# Shaping a minibinder against an ArsR family regulator

The target is an ArsR family transcriptional regulator from an Actinomycetes bacterium: MIAEQTHRIFWALGDETRQALLDWLVAEGKGTATELSGRLPISRQAVSRHLAEMEAAGLLSSEHVGRETIFRPSPDAFEVALTWLSRRARMWDSTLQRLKAHAEDRAQS

The starting design is a 74-residue minibinder: MLEKIKKLADAVVRIKKAFEKNGLESMAKYFGIIPPEEIAKELLKRGKSLEEAIEELTEIKEALDEAVEELRAA

Here is the predicted structure of the unmutated complex.
């Protein structure tokens, strides 16, 4: 569950186009796929797909207003990602401690 | 107020770059799924010594630590 959500965050933020979309939405506060497609050299359908991926990761929220979907930056992903990254850092510390102990045991033999 | 989201994006880029620096870019997108033990196994499979694998994992862990510190400061 938490690992799957983190995978979505990495996937969503690992693309230069999605980072550019996020930068625009942070600067403007909100946007639609139509407005954003005028800013990037990609189709409106591609923009819509990127926005859906970012929403699924919790980076954006959306609201239907008339025929349009308005996307806004959402802080929901921040606390999830911070909590998860903190746990990953502890897991990496534990793994590294075990590997270092193993290497020391080899050196003693 | 929305600077937190940008800080999160920067943190992800930092972690991805640490993977790339160590030749592990194919595994970076799976960072949230792959346990660090599996990354160590891959490095050993590539012919790295245990000591070399520890060093490379430590560099990624340092990027993780820096990312966490930046996000907590935001």
């Amino acid at each position: 569950m938490i690992a799957e959500q983190t995978h979505r965050i990495f996937w969503a933020l690992g693309d230069e186009t999605r980072q550019a979309l996020l930068d625009w939405l942070v600067a403007e506060g909100k946007g639609t796929a139509t407005e954003l497609s005028g800013r990037l050299p990609i189709s409106r359908q591609a923009v819509s797909r990127h926005l859906a991926e970012m929403e699924a990761a919790g980076l954006l929220s959306s609201e239907h207003v008339g025929r349009e979907t308005i996307f806004r930056p959402s802080p929901d992903a921040f606390e999830v990602a911070l909590t998860w990254l903190s746990r990953r850092a502890r897991m990496w510390d534990s793994t590294l401690q075990r590997l270092k102990a193993h290497a020391e045991d080899r050196a003693q033999s | 107020m929305l600077e937190k989201i940008k800080k999160l994006a920067d943190a992800v880029v930092r972690i991805k770059k640490a993977f790339e620096k160590n030749g592990l870019e194919s595994m970076a997108k799976y960072f949230g799924i792959i346990p660090p033990e599996e990354i160590a196994k891959e490095l050993l499979k590539r012919g790295k010594s245990l000591e070399e694998a520890i060093e490379e994992l430590t560099e990624i862990k340092e990027a993780l630590d820096e990312a966490v510190e930046e996000l907590r400061a935001a």

The binder's first helix runs from a patch around target Leu22, Val26 and Pro73 toward target Phe10 and Leu13. A binder loop passes target His7, Trp84 and Arg88, while the second and third helices follow the target's long helix from Phe78 through Trp92 to Arg106. All structures and outcomes here are predictions drawn from a modelled interface, not measurements.

## The loop and the third helix

The first candidate, p.Gly32Ser + p.Leu57Met, is predicted to be advantageous over the start. Binder Gly32 only grazes target Trp84 and Arg88, whereas serine rests against Phe10 and Trp84. In the third helix, methionine keeps leucine's contacts with target Trp92 and Leu96. A better-seated loop is a plausible explanation, but either change could be responsible. Both enter the baseline, the best design so far, on which each candidate is built and judged.

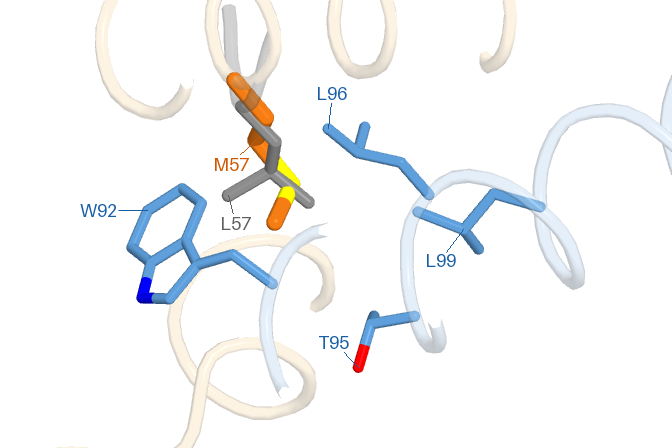
The p.Leu57Met change, with the old side chain in gray, the new one in orange, and target Trp92, Thr95, Leu96 and Leu99 in blue. Dashes in these pictures mark polar contacts in a single prediction; the text goes by what most predictions agree on, which may be fewer bonds.

## Along the first helix

The change p.Ile5Lys is predicted to be severely damaging. Binder Ile5 lies against target Leu22, Ser74 and Pro75. Lysine reaches Pro73 and hydrogen-bonds to the Ser74 backbone, but leaves Leu22 and Pro75. That bond probably cannot repay the cost of placing a charge in a largely nonpolar patch.

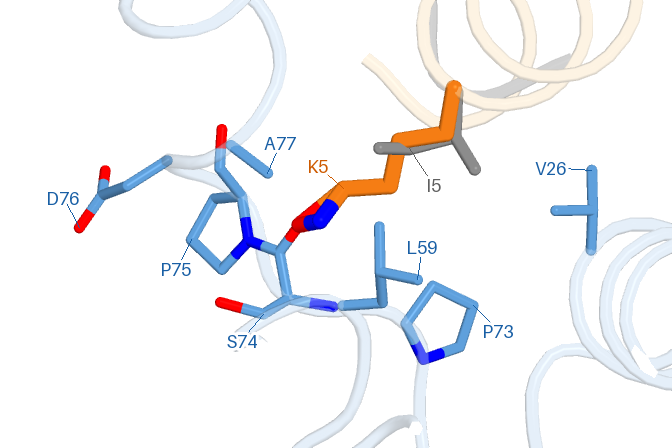
The p.Ile5Lys change beside target Val26, Leu59, Pro73, Ser74 and Pro75.

Next, p.Leu8Phe + p.Phe31Tyr is expected to hurt. Binder Leu8 sits among target Leu13, Phe78 and Ala81, and phenylalanine extends to Ile9, Phe10 and Leu59 as well. In the loop, tyrosine keeps target Phe10 and adds Trp84 and a backbone hydrogen bond with Arg88. The added contacts do not explain the setback, though crowding is possible.

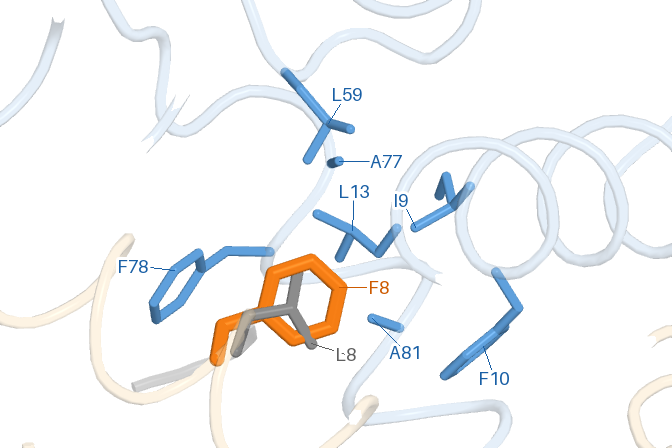
The p.Leu8Phe change among target Ile9, Phe10, Leu13, Leu59, Phe78 and Ala81.

The candidate p.Leu8Trp + p.Ile54Tyr is expected to hurt badly. Tryptophan adds target Ile9, Phe10, Leu82 and Leu85 to leucine's neighbours, while tyrosine in the third helix adds target Leu96 to Leu99 and Lys100. However, binder Lys4 leaves target Phe78, and binder Lys6 loses its salt bridge to target Asp23. The bulky indole may be displacing the first helix.

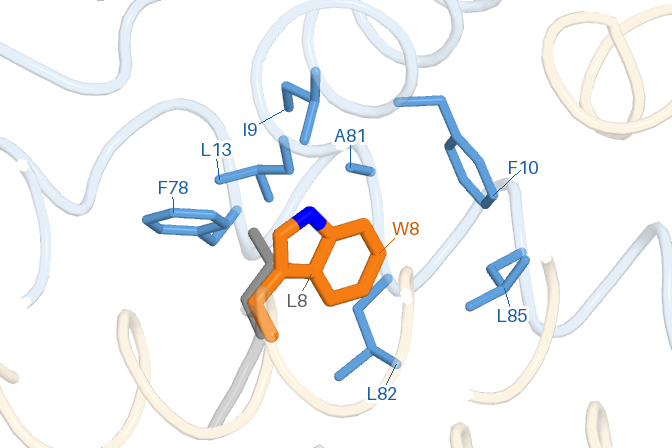
The p.Leu8Trp change among target Ile9, Phe10, Leu13, Phe78, Leu82 and Leu85.

On its own, p.Ala9Gly is predicted to be tolerated, with no clear gain or loss. Both residues make a backbone hydrogen bond with target Gln19, so alanine's methyl group seems to contribute little. The baseline keeps alanine.

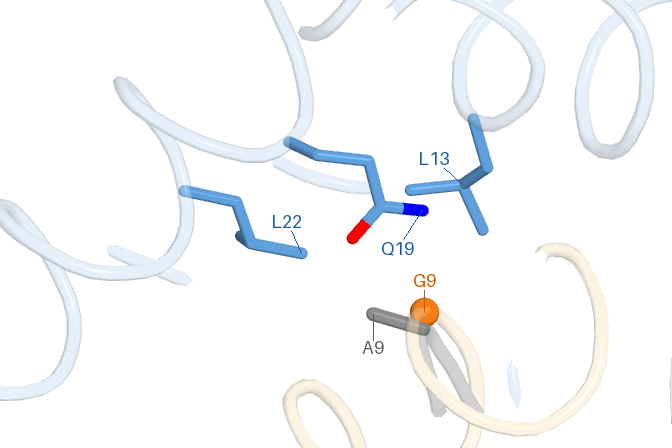
The p.Ala9Gly change near target Leu13, Gln19 and Leu22.

The pair p.Ile5Thr + p.Ile15Val is also predicted to be tolerated, and is not carried forward. Threonine retains target Leu22, trades Pro75 for Pro73 and hydrogen-bonds to the Ser74 backbone. Being uncharged and branched, it may preserve packing that lysine cannot. Binder Ile15 only brushes target Leu85, so little seems lost when valine finds no lasting partner.

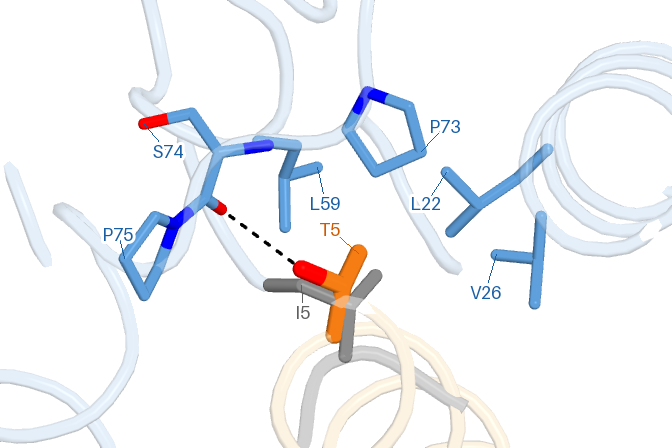
The p.Ile5Thr change beside target Leu22, Pro73, Ser74 and Pro75.

With p.Leu8Tyr + p.Met57Ile, the effect is predicted to be strongly damaging. Tyrosine adds target Ile9 and Leu85 to leucine's contacts, and isoleucine keeps methionine's partners, target Trp92 and Leu96. Meanwhile binder Ala9 loses its bond with target Gln19, and binder Ser32 leaves target Phe10. The aromatic replacements together suggest limited room at binder position 8, although each comes with another change.

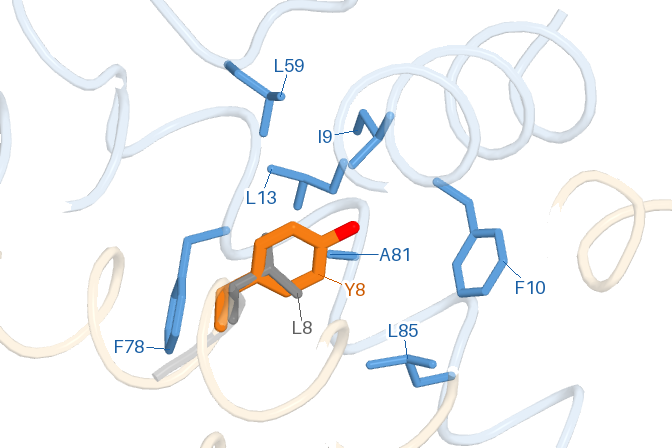
The p.Leu8Tyr change among target Ile9, Leu13, Phe78, Ala81 and Leu85.

The change p.Ala9Lys is expected to help. Where alanine offers only a backbone bond with target Gln19, lysine lies along Leu13, Gln19 and Asp23 and forms a salt bridge with that aspartate. Its hydrocarbon stem and positive tip appear well matched to a surface that runs from nonpolar to acidic. Binder Lys9 joins the baseline.

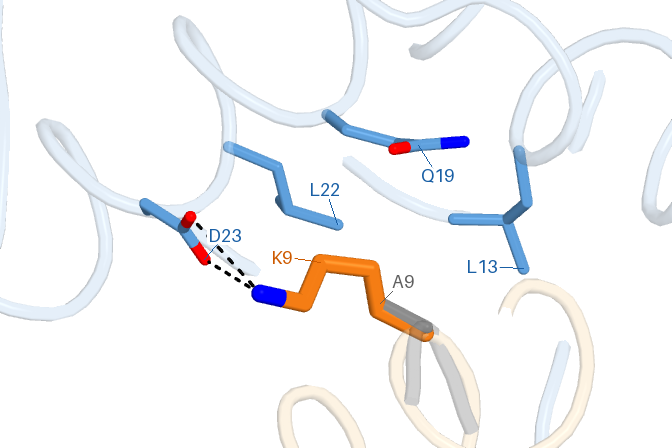
The p.Ala9Lys change facing target Leu13, Gln19, Leu22 and Asp23.

## The target's long helix and the patch around Pro73

The candidate p.Pro36Trp + p.Lys61Tyr is predicted to be damaging. In the second helix, tryptophan keeps proline's contacts with target Trp92 and Thr95 but loses Met91, and neighbouring binder Glu37 lets go of target Thr95. In the third helix, tyrosine meets target Ala89 and Trp92, giving up lysine's contact with Leu96 and salt bridge to Asp93. Losses at either site could account for the result.

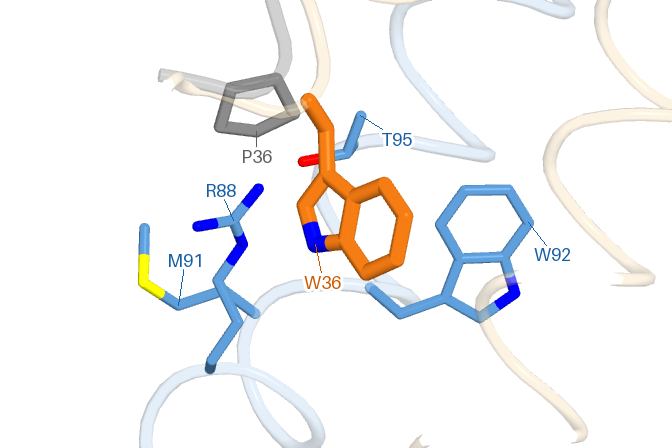
The p.Pro36Trp change beside target Arg88, Met91, Trp92 and Thr95.

Near the binder's amino terminus, p.Leu2Ala + p.Ile5Leu is predicted to be advantageous. Binder Leu2 touches target Pro73, whereas alanine merely skims Val26. The new binder Leu5 takes up target Pro73 in place of Pro75, keeping Leu22 and Ser74. A smaller neighbour and different branching may let it settle more comfortably, though the effects cannot be separated. Both changes enter the baseline.

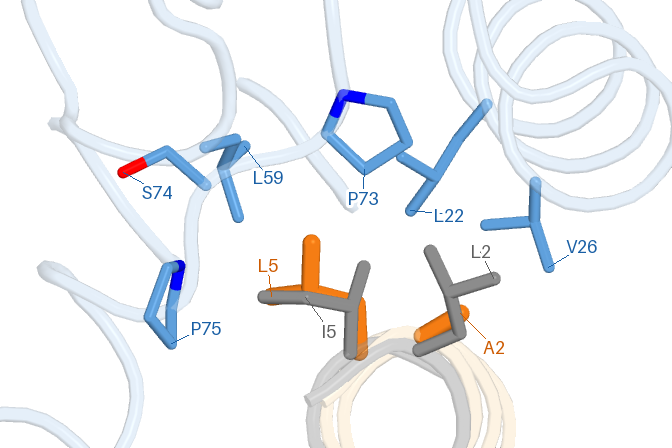
The changes p.Leu2Ala + p.Ile5Leu beside target Leu22, Val26, Pro73, Ser74 and Pro75.

The combination p.Phe19Arg + p.Ala74Leu is expected to hurt greatly. Binder Phe19, in the first helix, leans on target Trp92, while arginine finds no stable contact. At the binder's far end, leucine simply meets target Phe78, as alanine does. Lost aromatic packing is the likelier cause, but it is not isolated.

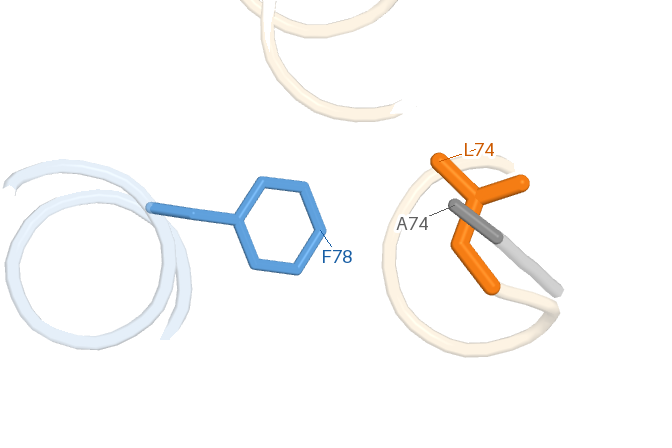
The p.Ala74Leu change next to target Phe78.

Next comes p.Ser32Phe + p.Leu71Tyr, predicted to be very damaging. Phenylalanine lies against target His7, Phe10 and Trp84, but lacks the hydrogen bond to His7 and the backbone bond with Arg88 that serine makes in this baseline. Tyrosine, in the third helix, keeps target Phe78 and Leu82, adding Ala81 and a bond to the Phe78 backbone. The loop may miss its polar anchoring, though either change could contribute.

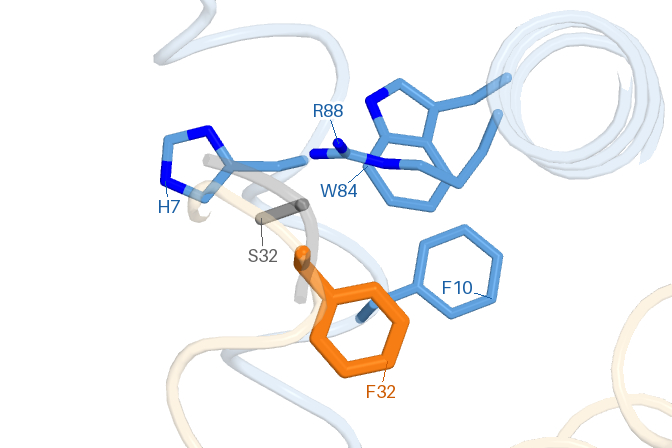
The p.Ser32Phe change among target His7, Phe10, Trp84 and Arg88.

The pair p.Met1Ser + p.Leu64Ile is expected to help. Serine largely gives up methionine's contacts with target Ser74 and Pro75, while binder Ala2 settles onto target Val26 and Pro73, and binder Leu5 reaches target Leu59. In the third helix, isoleucine adds target Leu85 to leucine's partners, Ala89 and Trp92. Closer packing at either site could explain the gain, and both changes pass into the baseline.

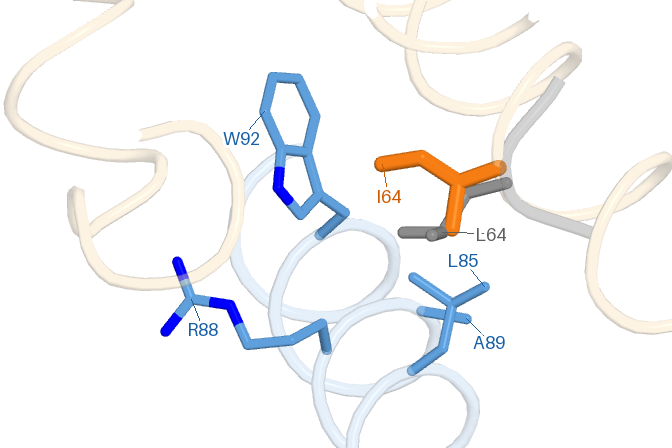
The p.Leu64Ile change against target Leu85, Arg88, Ala89 and Trp92.

## Around target Asp23 and Val26

The candidate p.Lys6Leu + p.Tyr30Asn is predicted to be tolerated, leaving the baseline as it is. Leucine adds target Leu22 and Asp23 to lysine's contact with Val26, while asparagine in the loop touches target His7, as tyrosine does. Binder Leu5 and Lys9 each lose some packing, which may offset the additions.

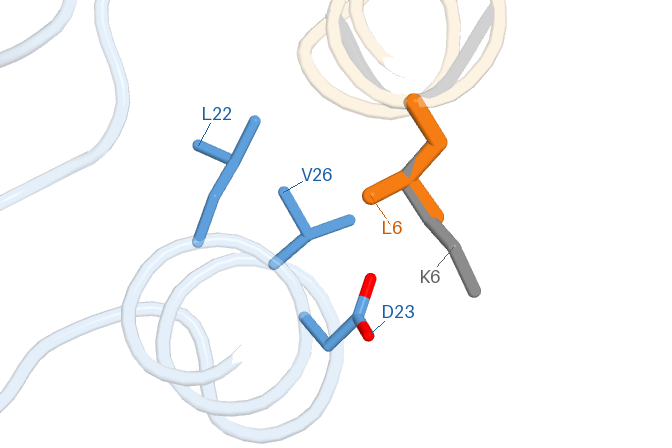
The p.Lys6Leu change facing target Leu22, Asp23 and Val26.

Together, p.Lys9Arg + p.Pro36Ser are expected to hurt. Arginine keeps lysine's salt bridge to target Asp23 and its contacts with Leu13 and Gln19, but no longer packs against the aspartate. Serine exchanges proline's packing on target Met91 for hydrogen bonds to that residue's backbone and to Thr95. These bonds may be a poor substitute for a rigid, nonpolar ring, although arginine could share the blame.

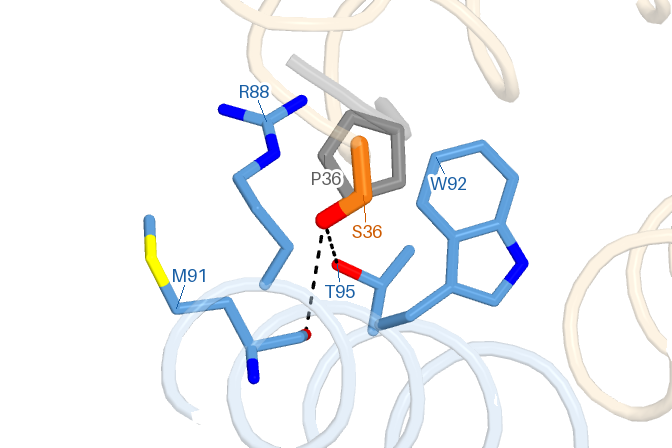
The p.Pro36Ser change beside target Arg88, Met91, Trp92 and Thr95.

With p.Lys6Leu + p.Val12Thr, the predicted effect is about neutral, and neither change is kept. Leucine holds target Val26 and again adds Leu22. Threonine, similar to valine in shape but more polar, keeps target Leu13 and loses Phe10. A gain and a loss may cancel, or both may matter little.

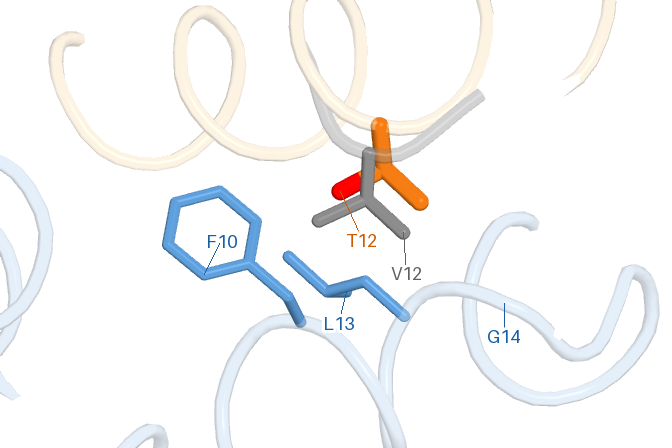
The p.Val12Thr change near target Phe10, Leu13 and Gly14.

## From target Pro73 to Trp92

The candidate p.Lys4Tyr + p.Ile64Lys is predicted to be severely damaging. Tyrosine in the first helix adds target Pro75 to the existing Phe78 contact. At binder position 64, lysine retains target Trp92 but loses Leu85 and Ala89. A charge in this hydrophobic seam is the likelier problem, though binder Leu5 also slips away from target Ser74 and Pro75.

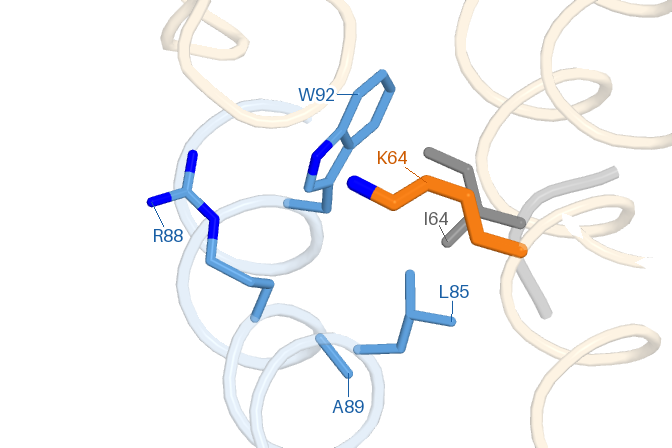
The p.Ile64Lys change against target Leu85, Arg88, Ala89 and Trp92.

The combination p.Ala2Phe + p.Ser32Gly is expected to hurt. Despite its size, phenylalanine meets the same target residues as alanine, Val26 and Pro73. Glycine gives up serine's packing on target Phe10 and its backbone bonds with Trp84 and Arg88. This again suggests that serine seats the loop, without isolating its effect.

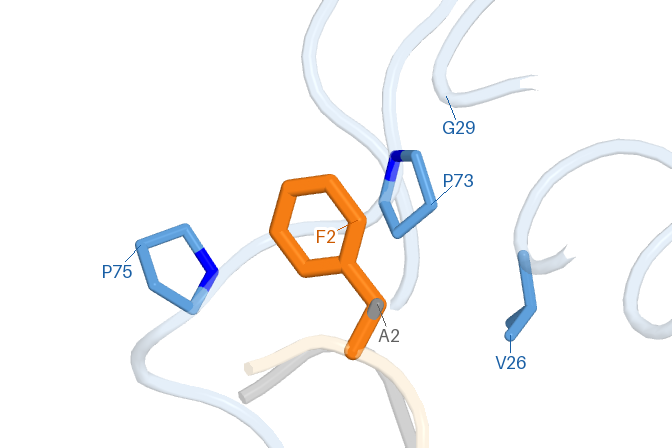
The p.Ala2Phe change near target Val26, Gly29, Pro73 and Pro75.

By itself, p.Leu71Tyr is predicted to be damaging. Tyrosine retains leucine's contacts with target Phe78 and Leu82 and adds a hydrogen bond to Glu79, but binder Ile15 and Ile64 both lose target Leu85. The larger ring may prop the helices apart, costing more than the new bond returns.

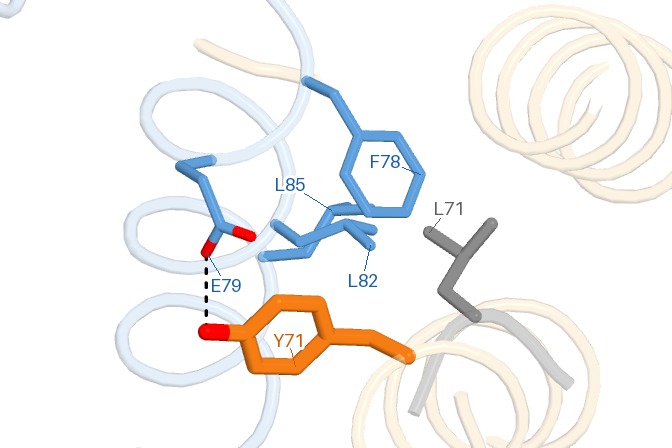
The p.Leu71Tyr change beside target Phe78, Glu79, Leu82 and Leu85.

## The whole interface

The best design carries p.Met1Ser + p.Leu2Ala + p.Ile5Leu + p.Ala9Lys + p.Gly32Ser + p.Leu57Met + p.Leu64Ile. Together these changes are predicted to be highly advantageous over the start, and the interface is modelled with confidence.

Its sequence is: SAEKLKKLKDAVVRIKKAFEKNGLESMAKYFSIIPPEEIAKELLKRGKSLEEAIEEMTEIKEAIDEAVEELRAA

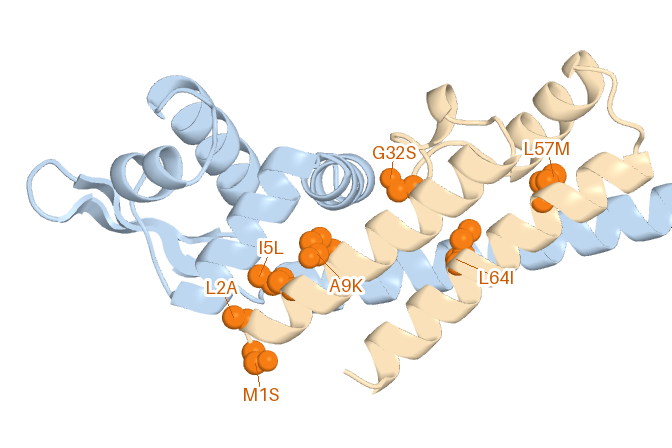
The final complex, with the target in pale blue, the binder in pale orange and side chains that differ from the start as orange spheres.

On the binder's first helix, the predictions favor medium-sized aliphatic side chains: Leu5 in the patch around target Leu22 and Pro73, and Leu8 among target Leu13, Phe78 and Ala81. Small residues suffice at binder positions 1 and 2. Binder Lys9, paired with target Asp23, is the only predicted improvement traced to a single change.

Elsewhere, the favored designs have a small, polar serine at binder position 32, with the loop bonded to target Trp84 and Arg88. They surround target Trp92 with nonpolar binder residues, including Phe19, Pro36, Met57 and Ile64, and keep binder Lys61 opposite target Asp93. These preferences rest on paired changes and are less certain.

The predictions argue directly against lysine at binder position 5 and tyrosine at 71, and more tentatively against aromatic rings at 8 or 32 and positive charges at 19 or 64. Overall, they favor well-fitted nonpolar side chains with complementary charges alongside them, rather than larger residues that merely touch more of the target.